Scientist: The site on this DUF433 domain-containing protein mixes nonpolar side chains with charges and exposed backbone. How does an antibody cover the greasy parts while satisfying the polar groups beside them?
The target is: MNAVNHDRIVLDPAILAGKPVIRGTRLSVEFIIGLLADGWSEAAIVENYSGMAHDDVLACRRQATTRKE
The starting Fv is: VH: EVQLVESGAEVKKPGSSVKVSCKASGGTFSTYSYSWVRQAPGQGLEWMGRIFPTIDDIRYAQKFQGRVTITADESTSTAYMELSSLRSEDTAVYYCARGPHLLDDNYREYWGQGTTVTVSS VL: QSALTQPASVSGSLGQSVTISCTGTSSDVGKIIDVSWYQQHPGKAPNLMIYDSTRASGVSNRFSGSKSGNTASLTISGLQAEDEADYYCSSHGVILGLVFGGGTKLTVL

Computed backbone of the complex, before any changes:
Amino acid sequence: MNAVNHDRIVLDPAILAGKPVIRGTRLSVEFIIGLLADGWSEAAIVENYSGMAHDDVLACRRQATTRKE
Amino acid sequence: EVQLVESGAEVKKPGSSVKVSCKASGGTFSTYSYSWVRQAPGQGLEWMGRIFPTIDDIRYAQKFQGRVTITADESTSTAYMELSSLRSEDTAVYYCARGPHLLDDNYREYWGQGTTVTVSS
Amino acid sequence: QSALTQPASVSGSLGQSVTISCTGTSSDVGKIIDVSWYQQHPGKAPNLMIYDSTRASGVSNRFSGSKSGNTASLTISGLQAEDEADYYCSSHGVILGLVFGGGTKLTVL
Repeated sequence: MNAVNHDRIVLDPAILAGKPVIRGTRLSVEFIIGLLADGWSEAAIVENYSGMAHDDVLACRRQATTRKE
Repeated sequence: EVQLVESGAEVKKPGSSVKVSCKASGGTFSTYSYSWVRQAPGQGLEWMGRIFPTIDDIRYAQKFQGRVTITADESTSTAYMELSSLRSEDTAVYYCARGPHLLDDNYREYWGQGTTVTVSS
Repeated sequence: QSALTQPASVSGSLGQSVTISCTGTSSDVGKIIDVSWYQQHPGKAPNLMIYDSTRASGVSNRFSGSKSGNTASLTISGLQAEDEADYYCSSHGVILGLVFGGGTKLTVL
């Protein structure tokens, strides 16, 4: 698996009406950004949300600096 | 240097609204989370909600849902908290705090000086 | 009543150590997540001392945080007069957002 490429975030119309989600999960990028904005650590997210790895959280951090749209 | 400067003290009548401002300096305003915490006289800290301006993501504490509105204005680097239908028990010091930068995994916090809001008839 | 329980007060003598506890209640929080500790002197804004057992920048190594099960602890060693203050823990609550404990007044004897 090529974890350093930006393929961790997928748009599948059948999942959450096409919202960006972490591949292999039903967790939206927006939900993870909300946890980060609340001050959750990456370790806490990985430990508490099944299917999440550190690189998935990193991908969400990068998306969080980009305005909606 | 990071500073959060809040608006001045206010005296309000019951049933009215108050809007407290929090002007931030240091760093890019919209990439931080801004929280509002209040403290009634002789009481503990109470989280009211927060905004992450970059994606306009807002969360309110359930206790204040329907009475609190948190907003931000990037052009003035200012976060706002408006509390409506004021009651005497809303008398408190209202703090703003700047939370994490989402590209930086080092957690840091900065707090404003607090705004005293007094609700009396 | 807060979803995080702290003792209302603790005391210790100059030079000794004290520990302040913070326990999630069974009703709402259940699990403490990334517990932080704040120090507040009278008339001042709270000051972050510990985030998830890591000291904030500039905070003395006399302050340390730990967690075991659903209880977090703040330990202050080598007590000094300026340590006399109110101390608050905070944790994430999935439903409630950020949650603060009720606070602990530390008296230095």

Colleague: We can compare variants, each against the best so far, called the reference. All structures and binding changes here are computed, not measured. HC and LC mark the antibody's heavy and light chains, and numbering runs sequentially along each chain.

Scientist: The first candidate is HC R50D+R59P. Both arginines form salt bridges with target D38, and HC R50 also touches target A37 and hydrogen-bonds to the G34 backbone. What happens?

Colleague: Predicted binding is greatly reduced, and no reliable pose emerges. Removing both positive charges and putting an acid near target D38 probably turns attraction into repulsion, though proline could also distort the backbone.

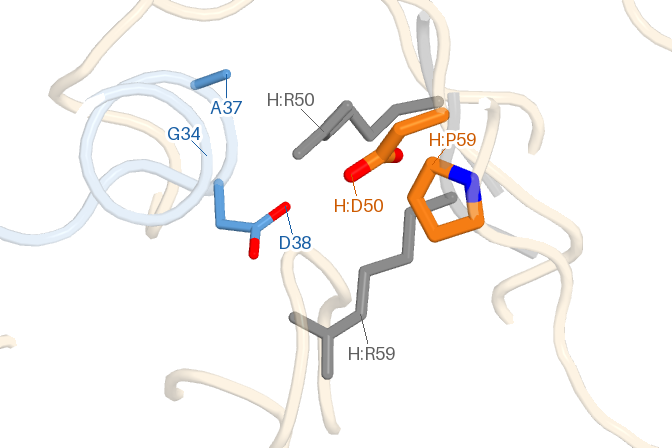
HC R50D+R59P is overlaid on the reference pose near target G34, A37 and D38, with old side chains gray, new ones orange and target residues blue. Only one of the repeated predictions is pictured each time, with dashes for its possible hydrogen bonds; some don't hold up in repeat predictions, and the text doesn't count them.

Scientist: What about HC T54S+Y107N? The threonine grazes target A64, R67 and K68, and the tyrosine grazes target G39.

Colleague: The calculation disfavors it and leaves its placement uncertain. Such faint original contacts do not readily explain the loss.

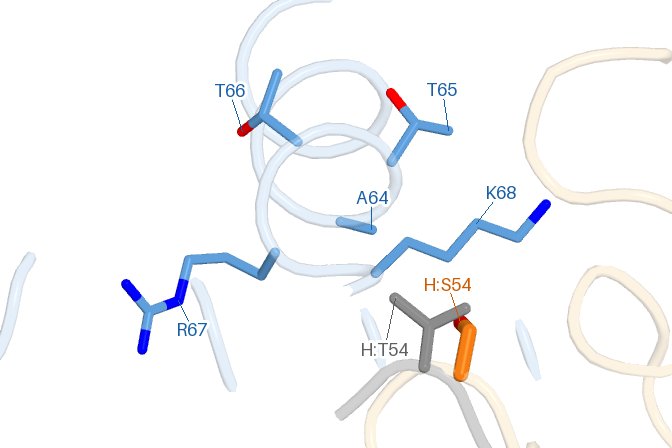
HC T54S is shown beside target A64, T65, T66, R67 and K68.

Scientist: Next is LC H92L+G93S. The histidine lies against target G39 and W40 and hydrogen-bonds to the G39 backbone, while LC G93 has no consistent contact.

Colleague: Predicted binding is improved, and this becomes the reference. LC L92 gives up the hydrogen bond but covers target D38, G39 and W40, so nonpolar packing may suit this spot. LC S93 makes no lasting contact, although it could influence the loop's shape.

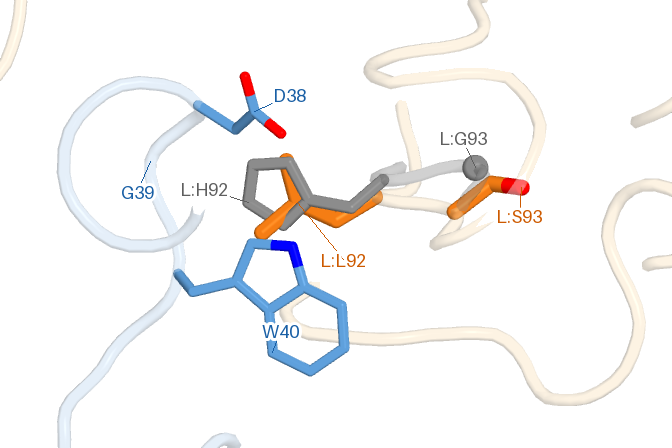
LC H92L+G93S appears with target D38, G39 and W40.

Scientist: And HC T54I+P100F? The threonine skims target A64 and T66 through K68, and the proline skims target L36, A37 and G39.

Colleague: This is expected to be a stronger binder, and both mutations carry forward. HC I54 meets target K68, HC F100 rests on target L36 and A37, and the backbones of HC H101 and D104 gain hydrogen bonds to target R61. Larger nonpolar side chains plausibly fill gaps, but neither mutation can take the credit alone.

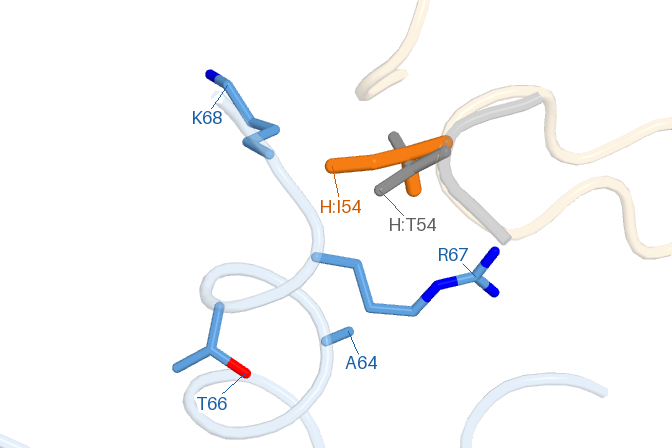
HC T54I is drawn near target A64, T66, R67 and K68.

Scientist: Consider HC I54D + LC I33M. These isoleucines contact target K68 and W40, respectively.

Colleague: The pair is strongly disfavored by the calculation, with no dependable pose. An aspartate near lysine looks attractive, but the cost of stripping its water may outweigh any pairing. Flexible methionine may also fit the tryptophan less well.

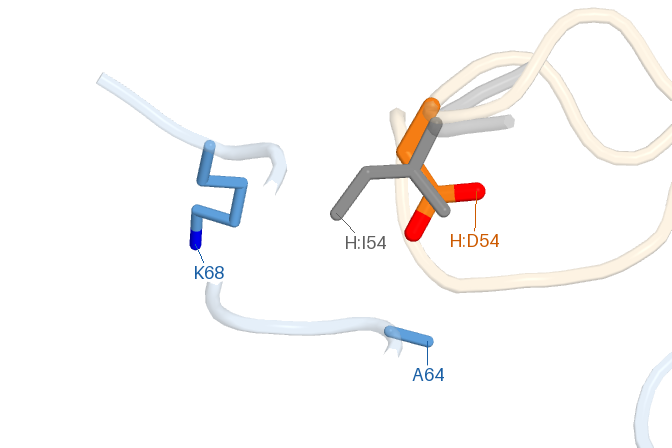
HC I54D is superimposed on the reference pose beside target A64 and K68.

Scientist: How about HC I55L+L102I? HC I55 touches target I33 and R67. HC L102 touches target R61, A64 and T65, and its backbone hydrogen-bonds to that arginine.

Colleague: Predicted binding is essentially unchanged, so the reference stays. HC L55 contacts target I33 and A64, while HC I102 keeps the old contacts and adds target I33. HC I54 loses its packing against target K68. These similarly sized side chains seem to trade contacts without a net gain.

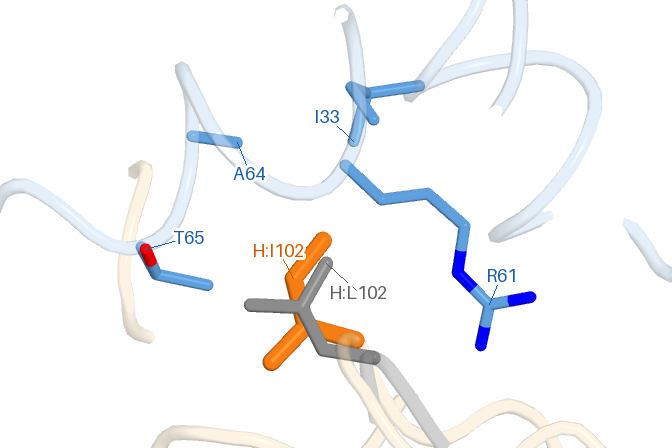
HC L102I is shown among target I33, R61, A64 and T65.

Scientist: Take HC R50W + LC I33V, replacing an arginine paired with target D38 and the isoleucine against target W40.

Colleague: A much weaker binder is expected, and its pose is unresolved. Tryptophan is bulky and cannot supply the salt bridge, which is a likely cause. The shorter valine may contribute too.

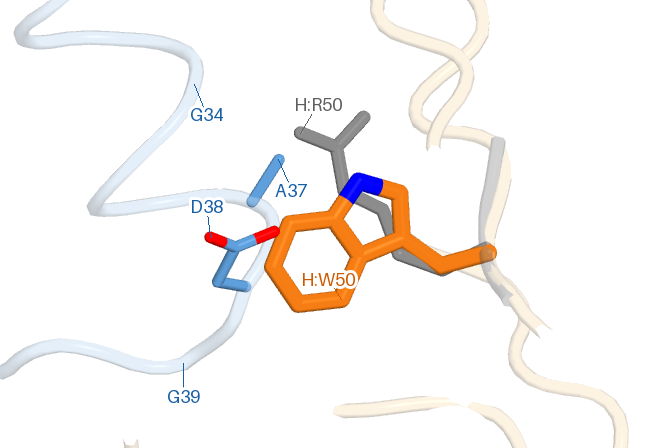
HC R50W is laid onto the reference pose near target G34, A37, D38 and G39.

Scientist: What does HC I55Q + LC I33Y do? The HC isoleucine sits against target I33 and R67, and the LC one against target W40.

Colleague: It sharply reduces predicted binding, leaving no trustworthy pose. Glutamine may bring an unsatisfied polar group into a greasy contact, or tyrosine may crowd target W40.

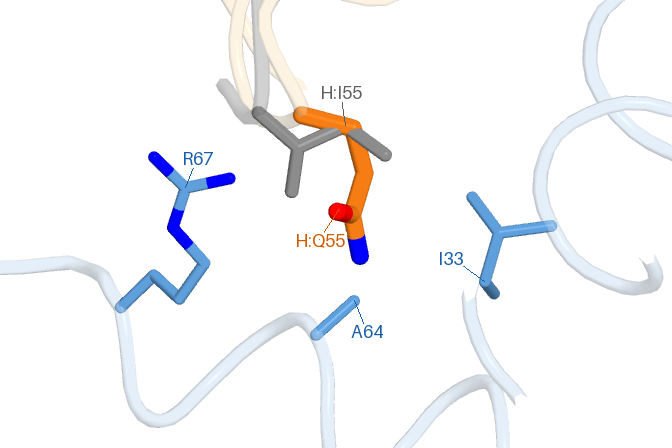
HC I55Q is overlaid on the reference pose with target I33, A64 and R67.

Scientist: Now HC R50K+L102N. The arginine engages target G34, A37 and D38, and the leucine lies along target R61, A64 and T65.

Colleague: The calculation strongly disfavors this candidate and cannot place it reliably. Lysine keeps the charge but may miss arginine's reach and hydrogen-bond geometry, while asparagine sacrifices nonpolar surface. Since they change together, lysine's own effect is unknown.

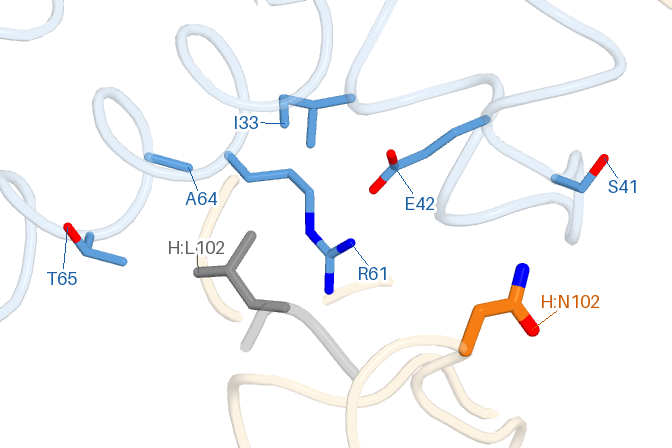
HC L102N is placed on the reference pose amid target I33, S41, E42, R61, A64 and T65.

Scientist: What of HC F52L+D57S? The phenylalanine contacts target I33 and A37, and the aspartate sits near target E30.

Colleague: It is favored by the calculation and becomes the reference. HC L52 keeps only the target A37 contact, and HC S57 brushes target G34. HC R50 now packs against that glycine, while HC I54 shifts its packing to target R67 and forms a backbone-to-backbone hydrogen bond with K68. Relief of repulsion between the acids is a plausible reason, though the smaller leucine may also let the loop settle.

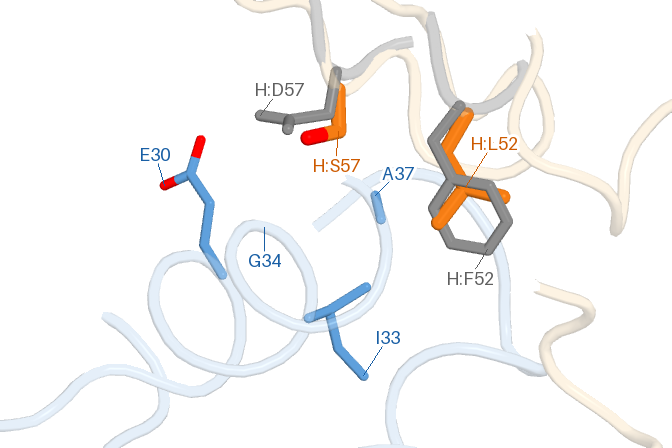
HC F52L+D57S appears beside target E30, I33, G34 and A37.

Scientist: Then HC L102F + LC Y51F? The leucine still meets target R61, A64 and T65, and the tyrosine hydrogen-bonds to the backbone of target G39 and S41.

Colleague: Predicted binding is reduced. LC F51 touches target S41 but lacks the hydroxyl for those bonds. HC F102 keeps its backbone bond to target R61 and packs against L36 and A64, while HC F100 loses target L36. Either the missing hydroxyl or competition between the rings could be responsible.

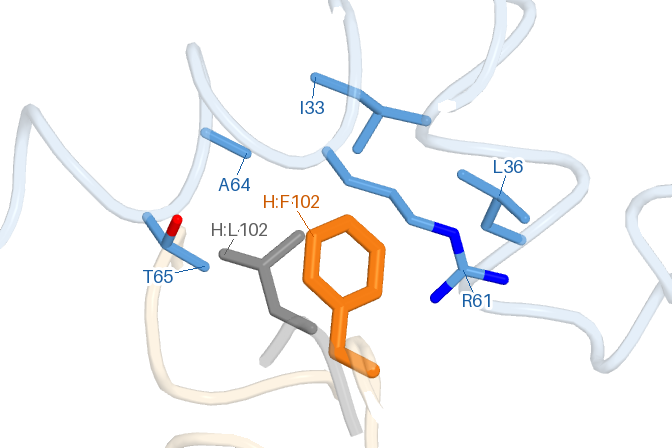
HC L102F is drawn with target I33, L36, R61, A64 and T65.

Scientist: In LC I33F+L92F, both original residues touch target W40, and the leucine also covers target D38 and G39. How do rings fare?

Colleague: The candidate is expected to be a weaker binder. LC F33 has no persistent contact, LC F92 retains target D38 and W40 but loses G39, and LC K31 loses a salt bridge to target E47. The space around the tryptophan may not accommodate both rings.

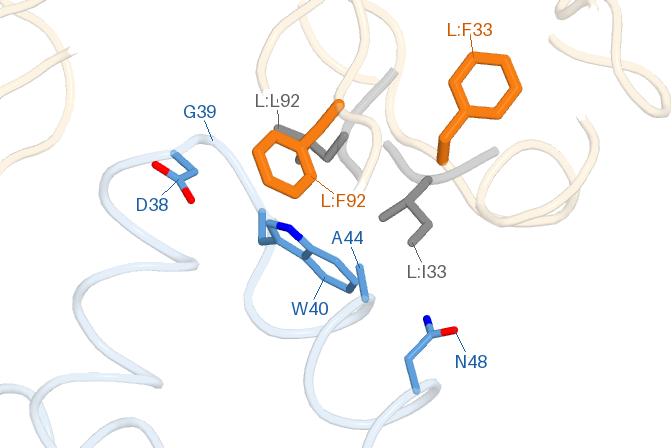
LC I33F+L92F is shown near target D38, G39, W40, A44 and N48.

Scientist: And HC R50Y+L102F, changing the arginine at target G34, A37 and D38 along with the leucine at target R61, A64 and T65?

Colleague: That is heavily disfavored by the calculation, without a credible pose. HC L102F also occurs in the milder loss with LC Y51F, which suggests that replacing the arginine does much of the damage.

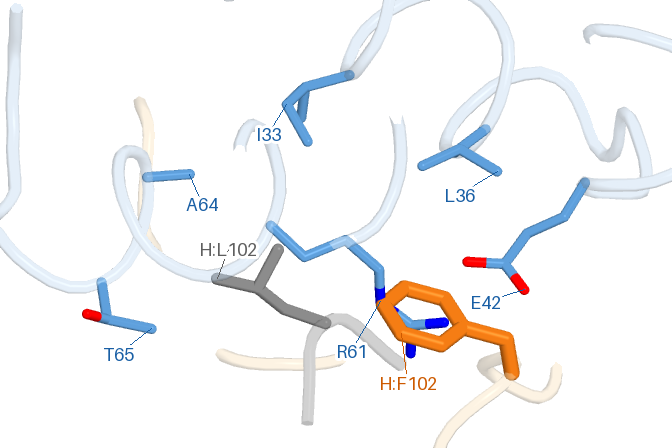
HC L102F is superimposed on the reference pose near target I33, L36, E42, R61, A64 and T65.

Scientist: HC R50S+F100Y changes that same arginine and the phenylalanine lying on target L36 and A37. What follows?

Colleague: Predicted binding is greatly reduced. HC Y100 preserves the packing and adds a hydrogen bond to target R61, but HC S50 hardly reaches target A37 and D38. HC W47 and R59 gain packing against that aspartate, apparently without making up for the lost salt bridge.

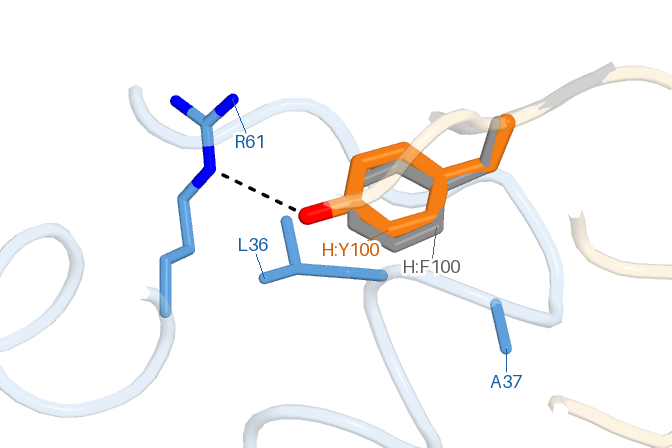
HC F100Y appears with target L36, A37 and R61.

Scientist: How does HC S30A+I54W compare? The serine grazes target R67, while the isoleucine rests on it and shares a backbone hydrogen bond with target K68.

Colleague: Predicted binding is about the same, and the reference is kept. HC A30 has no stable contact, and HC W54 exchanges the isoleucine's interactions for a hydrogen bond to the target A64 backbone. This position seems to have room for bulk.

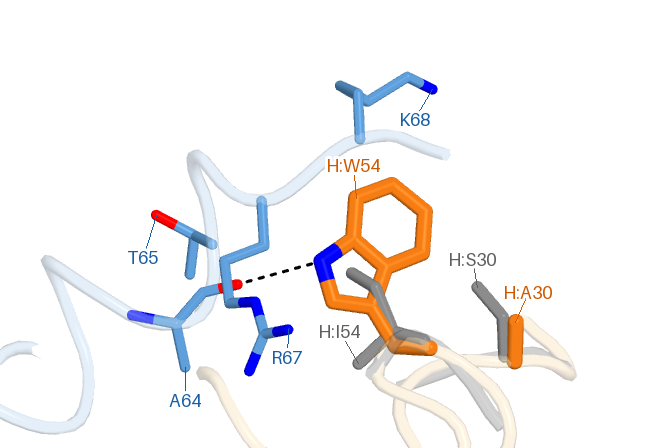
HC S30A+I54W is drawn beside target A64, T65, R67 and K68.

Scientist: What about HC S33V+R50L? The serine touches target A37 and hydrogen-bonds to its backbone, and the arginine engages target G34, A37 and D38.

Colleague: This is expected to be a far weaker binder. Both new side chains touch target A37, but their predecessors' hydrogen bonds and salt bridge are gone. Nonpolar contact probably cannot substitute for polar pairing here.

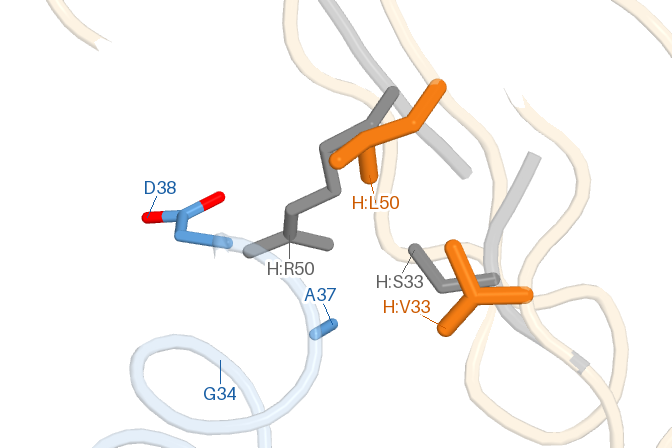
HC S33V+R50L is shown with target G34, A37 and D38.

Scientist: Which candidate ranks highest overall?

Colleague: The one carrying HC F52L+T54I+D57S+P100F and LC H92L+G93S. Its predicted binding is greatly improved over the start, and its interface is modelled with confidence.
Its sequence is: VH: EVQLVESGAEVKKPGSSVKVSCKASGGTFSTYSYSWVRQAPGQGLEWMGRILPIIDSIRYAQKFQGRVTITADESTSTAYMELSSLRSEDTAVYYCARGFHLLDDNYREYWGQGTTVTVSS VL: QSALTQPASVSGSLGQSVTISCTGTSSDVGKIIDVSWYQQHPGKAPNLMIYDSTRASGVSNRFSGSKSGNTASLTISGLQAEDEADYYCSSLSVILGLVFGGGTKLTVL

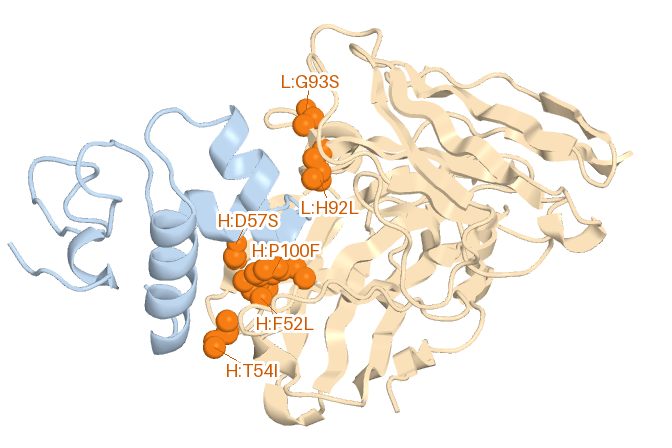
The whole final complex shows the target in pale blue, the binder in pale orange and side chains differing from the start as orange spheres.

Scientist: So what does this target want from a binder?

Colleague: The predictions favor a polar center, with HC R50 and R59 pairing with target D38. Every candidate replacing HC R50 fares far worse, although each carries another mutation. The target backbone takes hydrogen bonds from HC S33 at A37, LC Y51 at G39 and S41, and LC D34 at S41. Target R61 is held by backbone groups of the HC CDR3 loop and a salt bridge from HC D105.

Around these, the predictions favor fitted nonpolar side chains: aliphatic LC I33 and L92 against target W40, HC F100 over target L36 and A37, and HC L52 on target A37. Leucine or isoleucine suits HC positions 55 and 102 near target A64, and isoleucine or tryptophan suits HC position 54. With the caution that all mutations come in pairs, the predictions argue against acids facing target E30 or D38, added rings crowding target W40, polar replacements at the aliphatic contacts, and removal of the hydroxyls that bond to the target backbone.